Researcher: The target is 4-hydroxy-4-methyl-2-oxoglutarate aldolase from Methanosphaera: MAKITPKSILKQNRKEKKITEKNLEQKASSDNVSDAMKNIFNISGVIEGIKPIDNSFKVVGRIRTAQTDSNDWGTLIKAIYECKEDEILFVKCSDDKKAVWGEMASTAALKNKLKATVIFGASRDTNEIKDLGYKVFSKTTRSNAGLPSYEGTIGEDIIIDDRIIKTGDLLIGDSDGVVIVSQDDVDTILKEVNNIKKFEDKCIKKLVDEDLNLDDILGI

The starting minibinder is: MSEEIKELIKEAKELVDESKYEDEEFLKEAKELVKELQELAKENTKEAKEEVQEKVRKLARLIYEEMEEGDEEFQAMLQYARMIIFAAMEQ

Structure prediction before any mutation:
């Protein structure tokens, strides 16, 4: 007859918590994650200026970093094959004056089972990429591109607005933007995201089902 | 580091050192972190500034994971950690 012990209960609870956290990770919104980072760390977590090329695109996943000059799109071709399945390729470009990513790169990335490509810089071939269903985020779109050189870096830490962004960090992207969480902070942030979602759900239910004004519900 | 960051760390350390919280493992870890932060704050190197940010985020995680809703002592500790993080990013 199987025994239930305090140790076996703790072990089962840890396993259930881990599975629940993975589900919450995939459902997290950029807005709730930014709020959680504000509540715990007093930072926004936002990487400014990046939007999806299609407002329906949503992605949550771990990143592999790349950095390149905007005149060099060949580094990103190499980076596709450095990514693991389900990773997000996160790219810092020197500027947004030339597109570094388009339809061919998106086709290759989709074949290599990348989740998405997120570019601090410019992309192109917007309609063709939407038709593929490959998720691309960028600061802007441009028609012109550079050369297939290979002078950038892959997998190394990058810096944007004095923030160090590392391979393995969690990225959340949706129609409102891109938020990145250090991998060491992910579990704590997701716990707060769950609390924020529960609070928001309660407030919305009160607002819809009860004769209460929102300022009173929030204690303003 | 700036005098603002040094003062915030000092106040956070006093709050942690004076705490009567029962969990000895939490207090030991929190006290170690604030002590390390105080030593790092004496330096102005890029490496020290980065290490302060990492350690104060670790402190914030430790406090958040331990606190219960409405715990004013832990809310104050977390607020100091949040203020240190903000000030350190402005350097």
């Amino acid at each position: 007859m199987a025994k239930i012990t305090p140790k076996s209960i703790l072990k089962q609870n840890r396993k259930e918590k881990k599975i629940t956290e993975k589900n919450l990770e995939q459902k997290a919104s950029s807005d709730n994650v930014s709020d959680a980072m504000k509540n715990i760390f007093n930072i926004s977590g936002v990487i400014e200026g990046i939007k999806p090329i299609d407002n329906s695109f949503k992605v949550v996943g771990r990143i592999r970093t790349a950095q390149t000059d905007s005149n060099d799109w060949g580094t990103l071709i190499k980076a596709i094959y450095e990514c693991k399945e389900d990773e997000i390729l996160f790219v810092k470009c020197s500027d947004d004056k030339k597109a570094v990513w388009g339809e061919m790169a998106s086709t290759a990335a989709l074949k290599n089972k990348l989740k998405a490509t997120v570019i601090f810089g410019a992309s192109r071939d917007t309609n063709e990429i939407k038709d593929l269903g490959y998720k691309v985020f960028s600061k802007t779109t441009r028609s012109n591109a550079g050369l297939p050189s290979y002078e950038g870096t892959i997998g190394e830490d990058i810096i944007i607005d004095d923030r160090i962004i590392k391979t393995g960090d969690l990225l959340i992207g949706d129609s409102d933007g891109v938020v990145i969480v250090s991998q060491d902070d992910v579990d704590t942030i997701l716990k707060e995201v769950n609390n924020i979602k529960k609070f928001e759900d309660k407030c919305i239910k009160k607002l819809v089902d009860e004769d209460l004004n929102l300022d009173d519900i929030l204690g303003i | 580091m700036s005098e603002e960051i040094k003062e915030l760390i000092k106040e956070a350390k006093e709050l942690v050192d004076e705490s009567k919280y029962e969990d000895e493992e939490f207090l030991k870890e929190a006290k170690e972190l604030v002590k390390e932060l105080q030593e790092l704050a004496k330096e102005n190197t890029k490496e020290a500034k980065e290490e302060v940010q990492e350690k104060v985020r670790k402190l914030a995680r430790l406090i958040y994971e331990e606190m219960e809703e409405g715990d004013e002592e832990f809310q104050a500790m977390l607020q100091y950690a949040r203020m240190i993080i903000f000030a350190a990013m402005e350097q």

Modeller: Every structure and outcome here is a computed prediction, not a laboratory measurement.

Researcher: What happens when the binder changes from R to V at position 57 and R to E at position 82?

Modeller: It ranks far below the start, which remains the running best. Binder R57, on helix 3, rests on target F41 and forms a salt bridge with D185. Binder R82, on helix 4, hydrogen-bonds to target N42 and the backbone of K38 and N39. The variant has no reliable pose, but neither new side chain can donate such bonds.

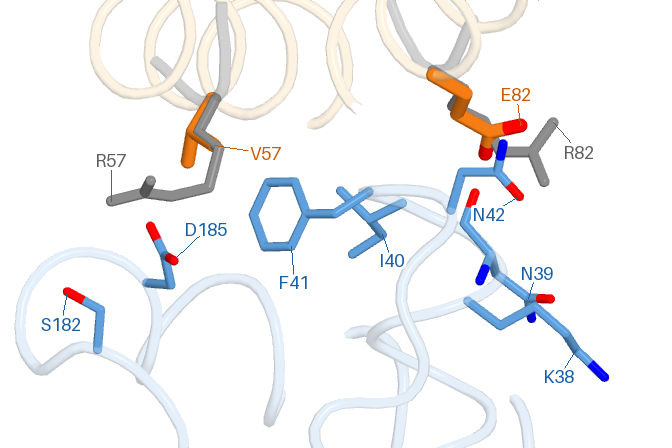
R to V at position 57 and R to E at position 82, overlaid on the earlier pose, with old side chains gray, new ones orange and target residues, including F41, N42 and D185, blue. The close-ups each come from a single predicted structure, whose polar contacts are dashed; only those that persist from model to model count as bonds in the text.

Researcher: And I to T at position 85?

Modeller: That is predicted to impair binding severely. Binder I85, on helix 4, lies against target F41. The variant cannot be placed confidently; the smaller, more polar threonine probably covers that aromatic ring poorly.

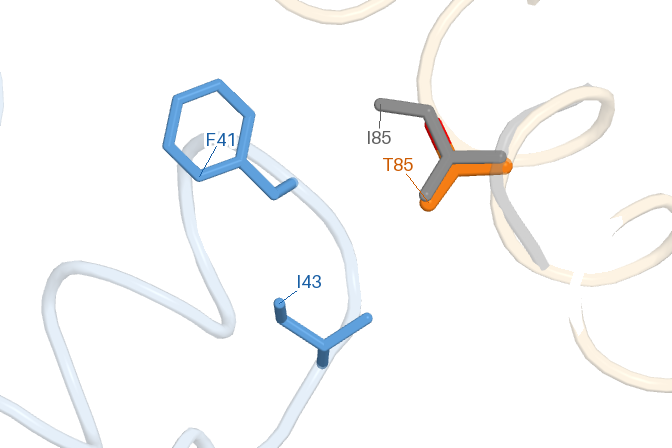
I to T at position 85, overlaid on the earlier pose beside target F41 and I43.

Researcher: What about M to Y at position 89?

Modeller: It ranks higher and becomes the running best. On helix 4, methionine only grazes target I43, whereas tyrosine settles against both I43 and R163. Its broad ring plausibly suits the isoleucine and the arginine's long side chain. Binder R57 also gains a hydrogen bond to target S182.

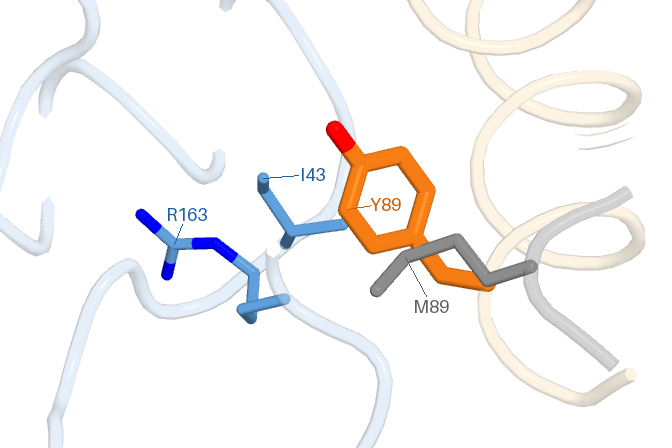
M to Y at position 89, with target I43 and R163.

Researcher: With Y89 kept, how do E to Y at position 65 and E to L at position 69 fare?

Modeller: They rank far lower and are dropped. Binder E65, on helix 3, hydrogen-bonds to target T188 and pairs with the positive charge of K191, while binder loop residue E69 has no lasting contact. Losing the salt bridge is a likely cause, though there is no dependable pose to inspect.

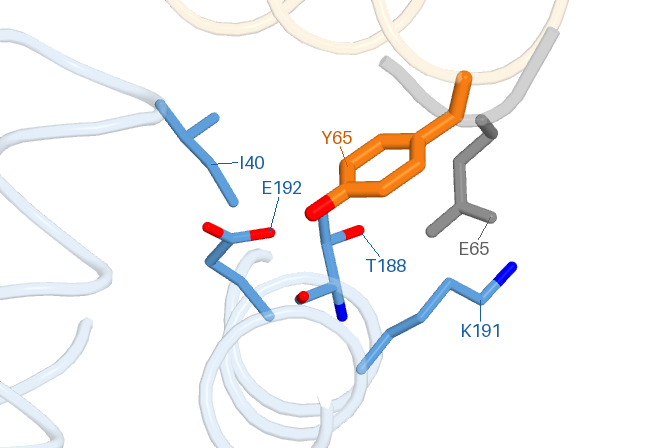
E to Y at position 65, overlaid on the earlier pose near target T188 and K191.

Researcher: And E to W at position 65 alone?

Modeller: This also ranks far lower. Tryptophan lies against target D187, T188 and K191 and still hydrogen-bonds to T188, but the salt bridge disappears, and binder R82 loses its hydrogen bonding to target N42. Added bulk apparently cannot replace those polar interactions.

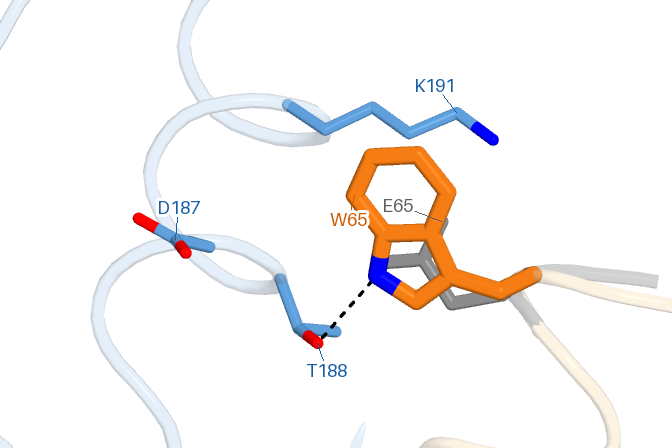
E to W at position 65, with target D187, T188 and K191.

Researcher: What of Y to R at position 64 with E to M at position 65?

Modeller: The pair is predicted to impair binding greatly. Binder Y64, on helix 3, nestles among target I40, T188, K191 and E192, hydrogen-bonding to E192 and N195. The variant's placement is uncertain, but arginine lacks the ring and methionine lacks the negative charge, so either mutation could be responsible.

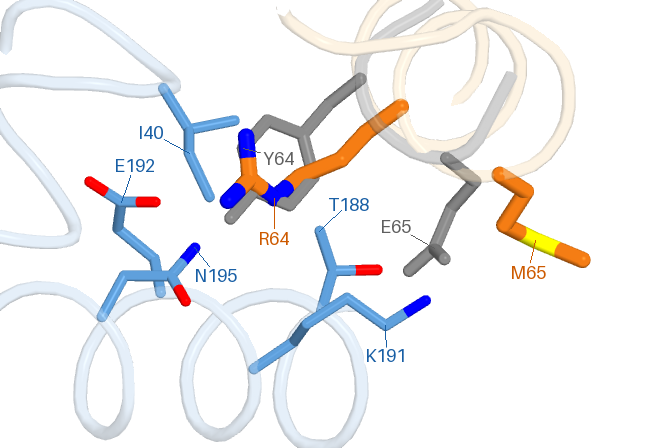
Y to R at position 64 and E to M at position 65, overlaid on the earlier pose near target I40, K191, E192 and N195.

Researcher: How does R to N at position 82 do?

Modeller: It ranks much lower. Asparagine still touches target F41 and N42, but the hydrogen bonds to K38, N39 and N42 are gone, and binder F86 loses its packing against target N42. Asparagine can donate hydrogen bonds, so what is missing is probably arginine's reach and charge.

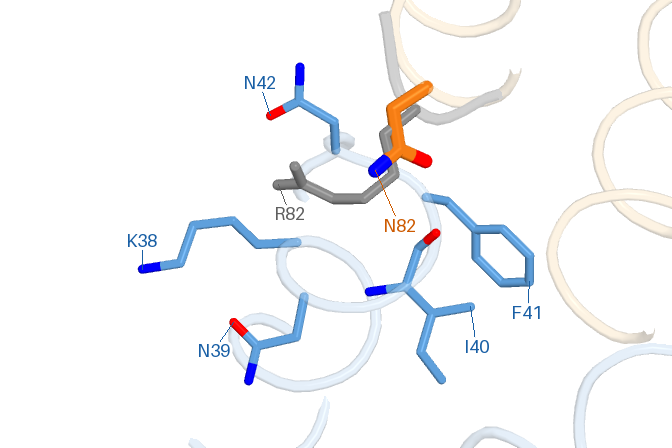
R to N at position 82, with target K38 through N42.

Researcher: What about E to D at position 54, Y to W at position 64 and F to Q at position 86?

Modeller: That trial ranks far lower, with no trustworthy pose. In the running best, binder E54 only brushes target K166, while binder F86 rests on target N42. Tryptophan may fit the Y64 site poorly, or the F86 ring may be missed; the effects cannot be separated.

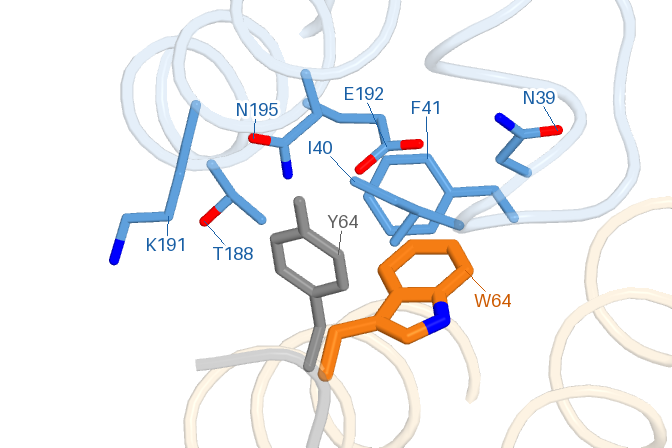
Y to W at position 64, overlaid on the earlier pose near target I40, T188, E192 and N195.

Researcher: And R to V at position 82?

Modeller: It is predicted to impair binding sharply. No confident placement emerges, but a short, nonpolar side chain cannot hydrogen-bond to the target backbone at K38 and N39. As with asparagine, this suggests a need for a long donor.

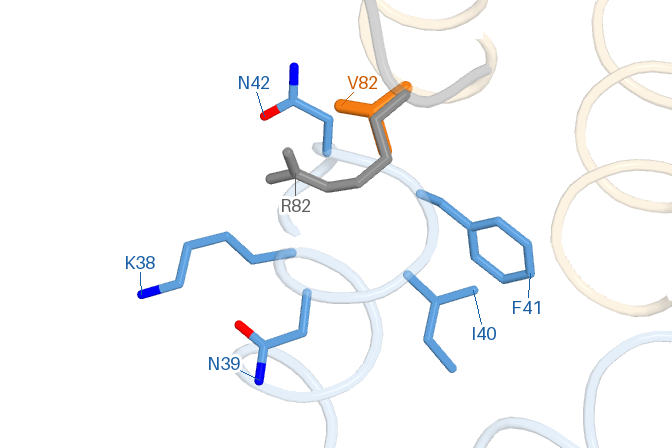
R to V at position 82, overlaid on the earlier pose beside target K38 through N42.

Researcher: What comes of K to W at position 46, E to W at position 54 and R to Y at position 57?

Modeller: The variant ranks far lower and cannot be positioned reliably. Binder K46 and E54 only skim target I159 and K166, respectively, whereas binder R57 bonds to target S182 and D185. Losing its charge may be the cost, though the bulky rings could also crowd helix 3.

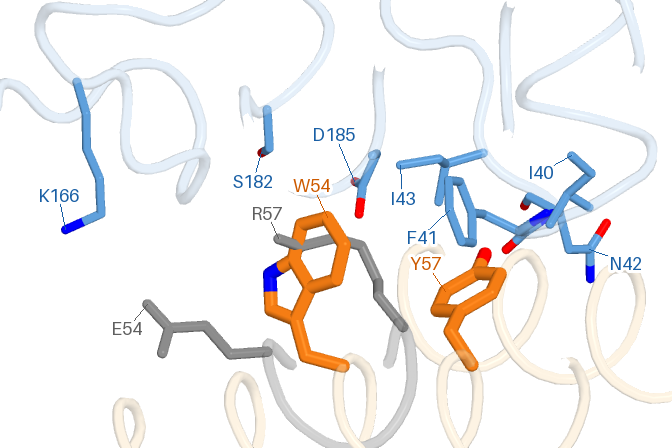
R to Y at position 57 and E to W at position 54, overlaid on the earlier pose near target F41, K166, S182 and D185.

Researcher: How about E to D at position 65, R to K at position 82 and Q to E at position 91?

Modeller: This ranks lower, though the drop is less severe. The shorter aspartate scarcely reaches target T188 and K191. Lysine keeps the hydrogen bond to the target's N39 backbone but not those to K38 or N42. Binder position 91 grazes target D162 either way, and binder Y89 loses its packing on target R163. Preserving charge at positions 65 and 82 seems insufficient without the same length and shape.

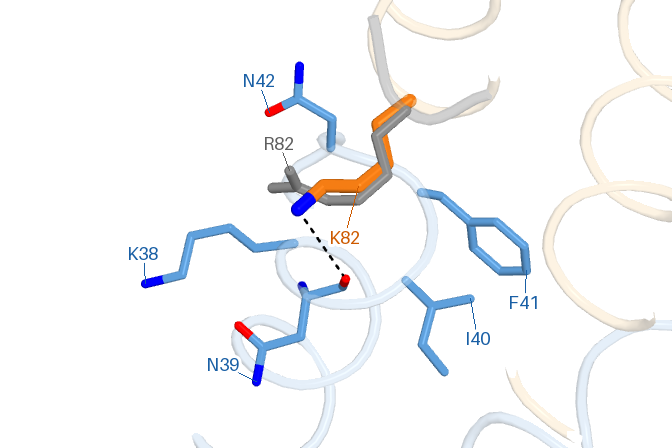
R to K at position 82, with target K38 through N42.

Researcher: And E to A at position 51, Q to M at position 75 and Y to N at position 89?

Modeller: Together they rank far lower. Binder positions 51 and 75 have no stable target contact before or after. Suspicion falls on binder N89, which barely meets target I43 and no longer lies against R163. Binder R57 also loses its bond to target S182, and binder E54 comes near the likewise negative target D184.

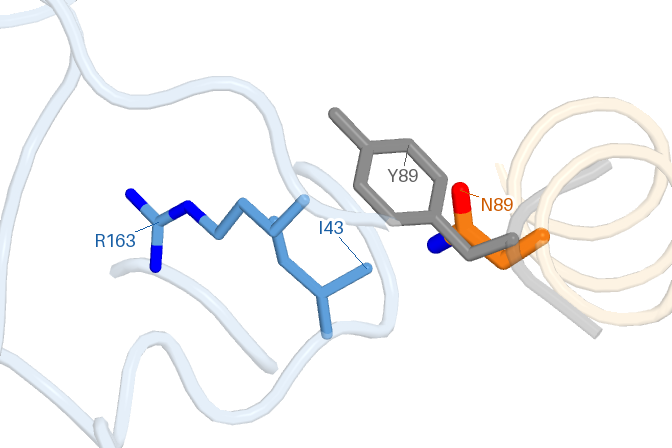
Y to N at position 89, with target I43 and R163.

Researcher: What do E to F at position 50 and M to Y at position 83 do?

Modeller: They are predicted to improve binding, and both enter the running best. On helix 3, binder E50 contacts target I164, while phenylalanine extends across I159, D162 and I164. Binder K49 gains a salt bridge to target D162, and binder Q53 hydrogen-bonds to that residue's backbone, although binder E54 approaches the like charge of target D184. Binder position 83 only brushes target N42 either way, so covering the isoleucines is the likelier explanation, though this trial does not isolate it.

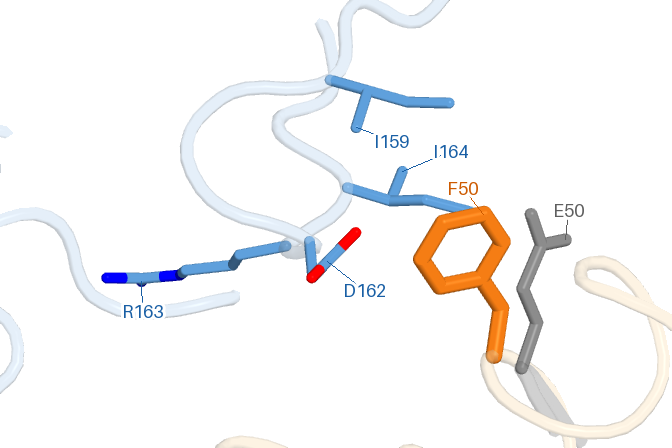
E to F at position 50, with target I159, D162, R163 and I164.

Researcher: From there, what about R to L at position 57 and F to T at position 86?

Modeller: That ranks far lower and is set aside. Leucine keeps contact with target F41 but loses the bonds to S182 and D185. Threonine trades packing on target N42 for a hydrogen bond, while binder R82 loses its backbone hydrogen bond with that residue. A new salt bridge from binder E54 to target K166 apparently cannot compensate.

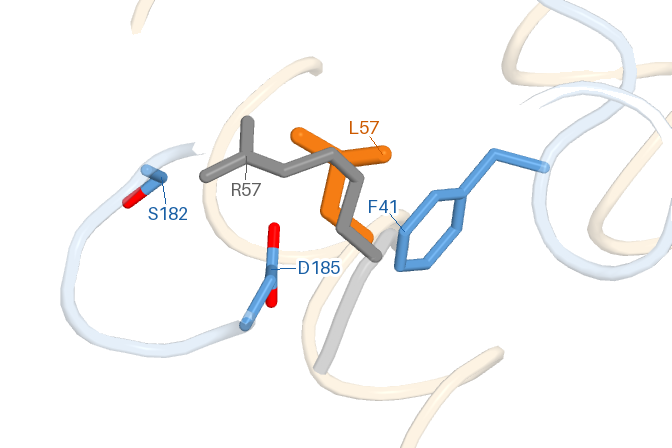
R to L at position 57, with target F41, S182 and D185.

Researcher: And V to S at position 56, Y to M at position 83 and E to S at position 90?

Modeller: This ranks higher and becomes the running best. Binder positions 56 and 90 have no steady contact with the target in either form, and the restored M83 merely grazes target N42, as tyrosine does. The contacts do not explain the gain.

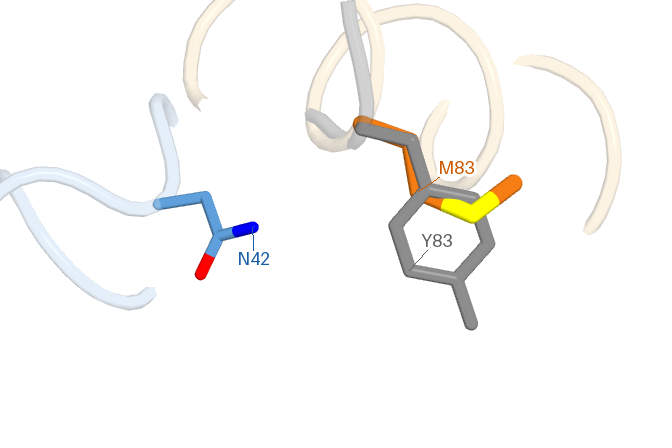
Y to M at position 83, with target N42.

Researcher: Which design ranks highest overall?

Modeller: That one, which ranks far above the start and has a confidently predicted interface. It carries the mutations to F50, S56, Y89 and S90: MSEEIKELIKEAKELVDESKYEDEEFLKEAKELVKELQELAKENTKEAKFEVQEKSRKLARLIYEEMEEGDEEFQAMLQYARMIIFAAYSQ

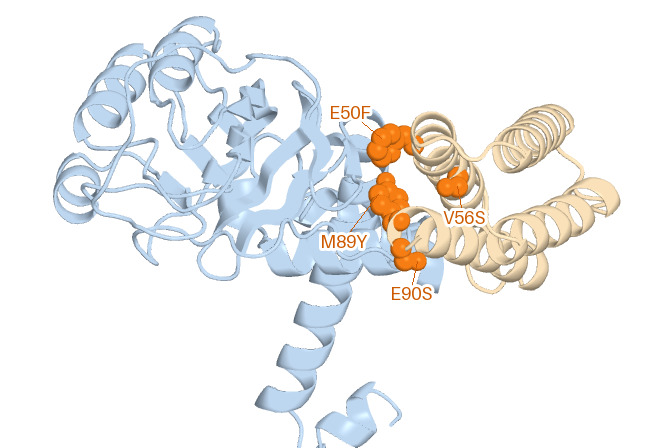
The whole final complex, with the target pale blue, the binder pale orange and side chains that differ from the start as orange spheres.

Researcher: What does this target want from a binder?

Modeller: The predictions favor helices 3 and 4 covering target F41 with binder R57, A60, R61, R82 and a nonpolar I85. Around that ring they favor well-matched polar side chains: binder R57 and R61 for target D185, a glutamate at binder position 65 long enough to reach target K191, and an arginine at binder position 82 for target N42 and the nearby backbone. They also favor aromatic rings, with binder F50 over target I159 and I164, binder Y89 on target I43 and R163, binder Y64 between target I40 and E192, and binder F86 on target N42.

The evidence is clearest at binder positions 65, 82, 85 and 89, where single mutations isolate the effect; the rest is inferred from contacts or combined mutations. The predictions argue against shortening R82, shrinking Y89, making I85 polar, or trading the salt bridges of R57 and E65 for hydrophobic bulk.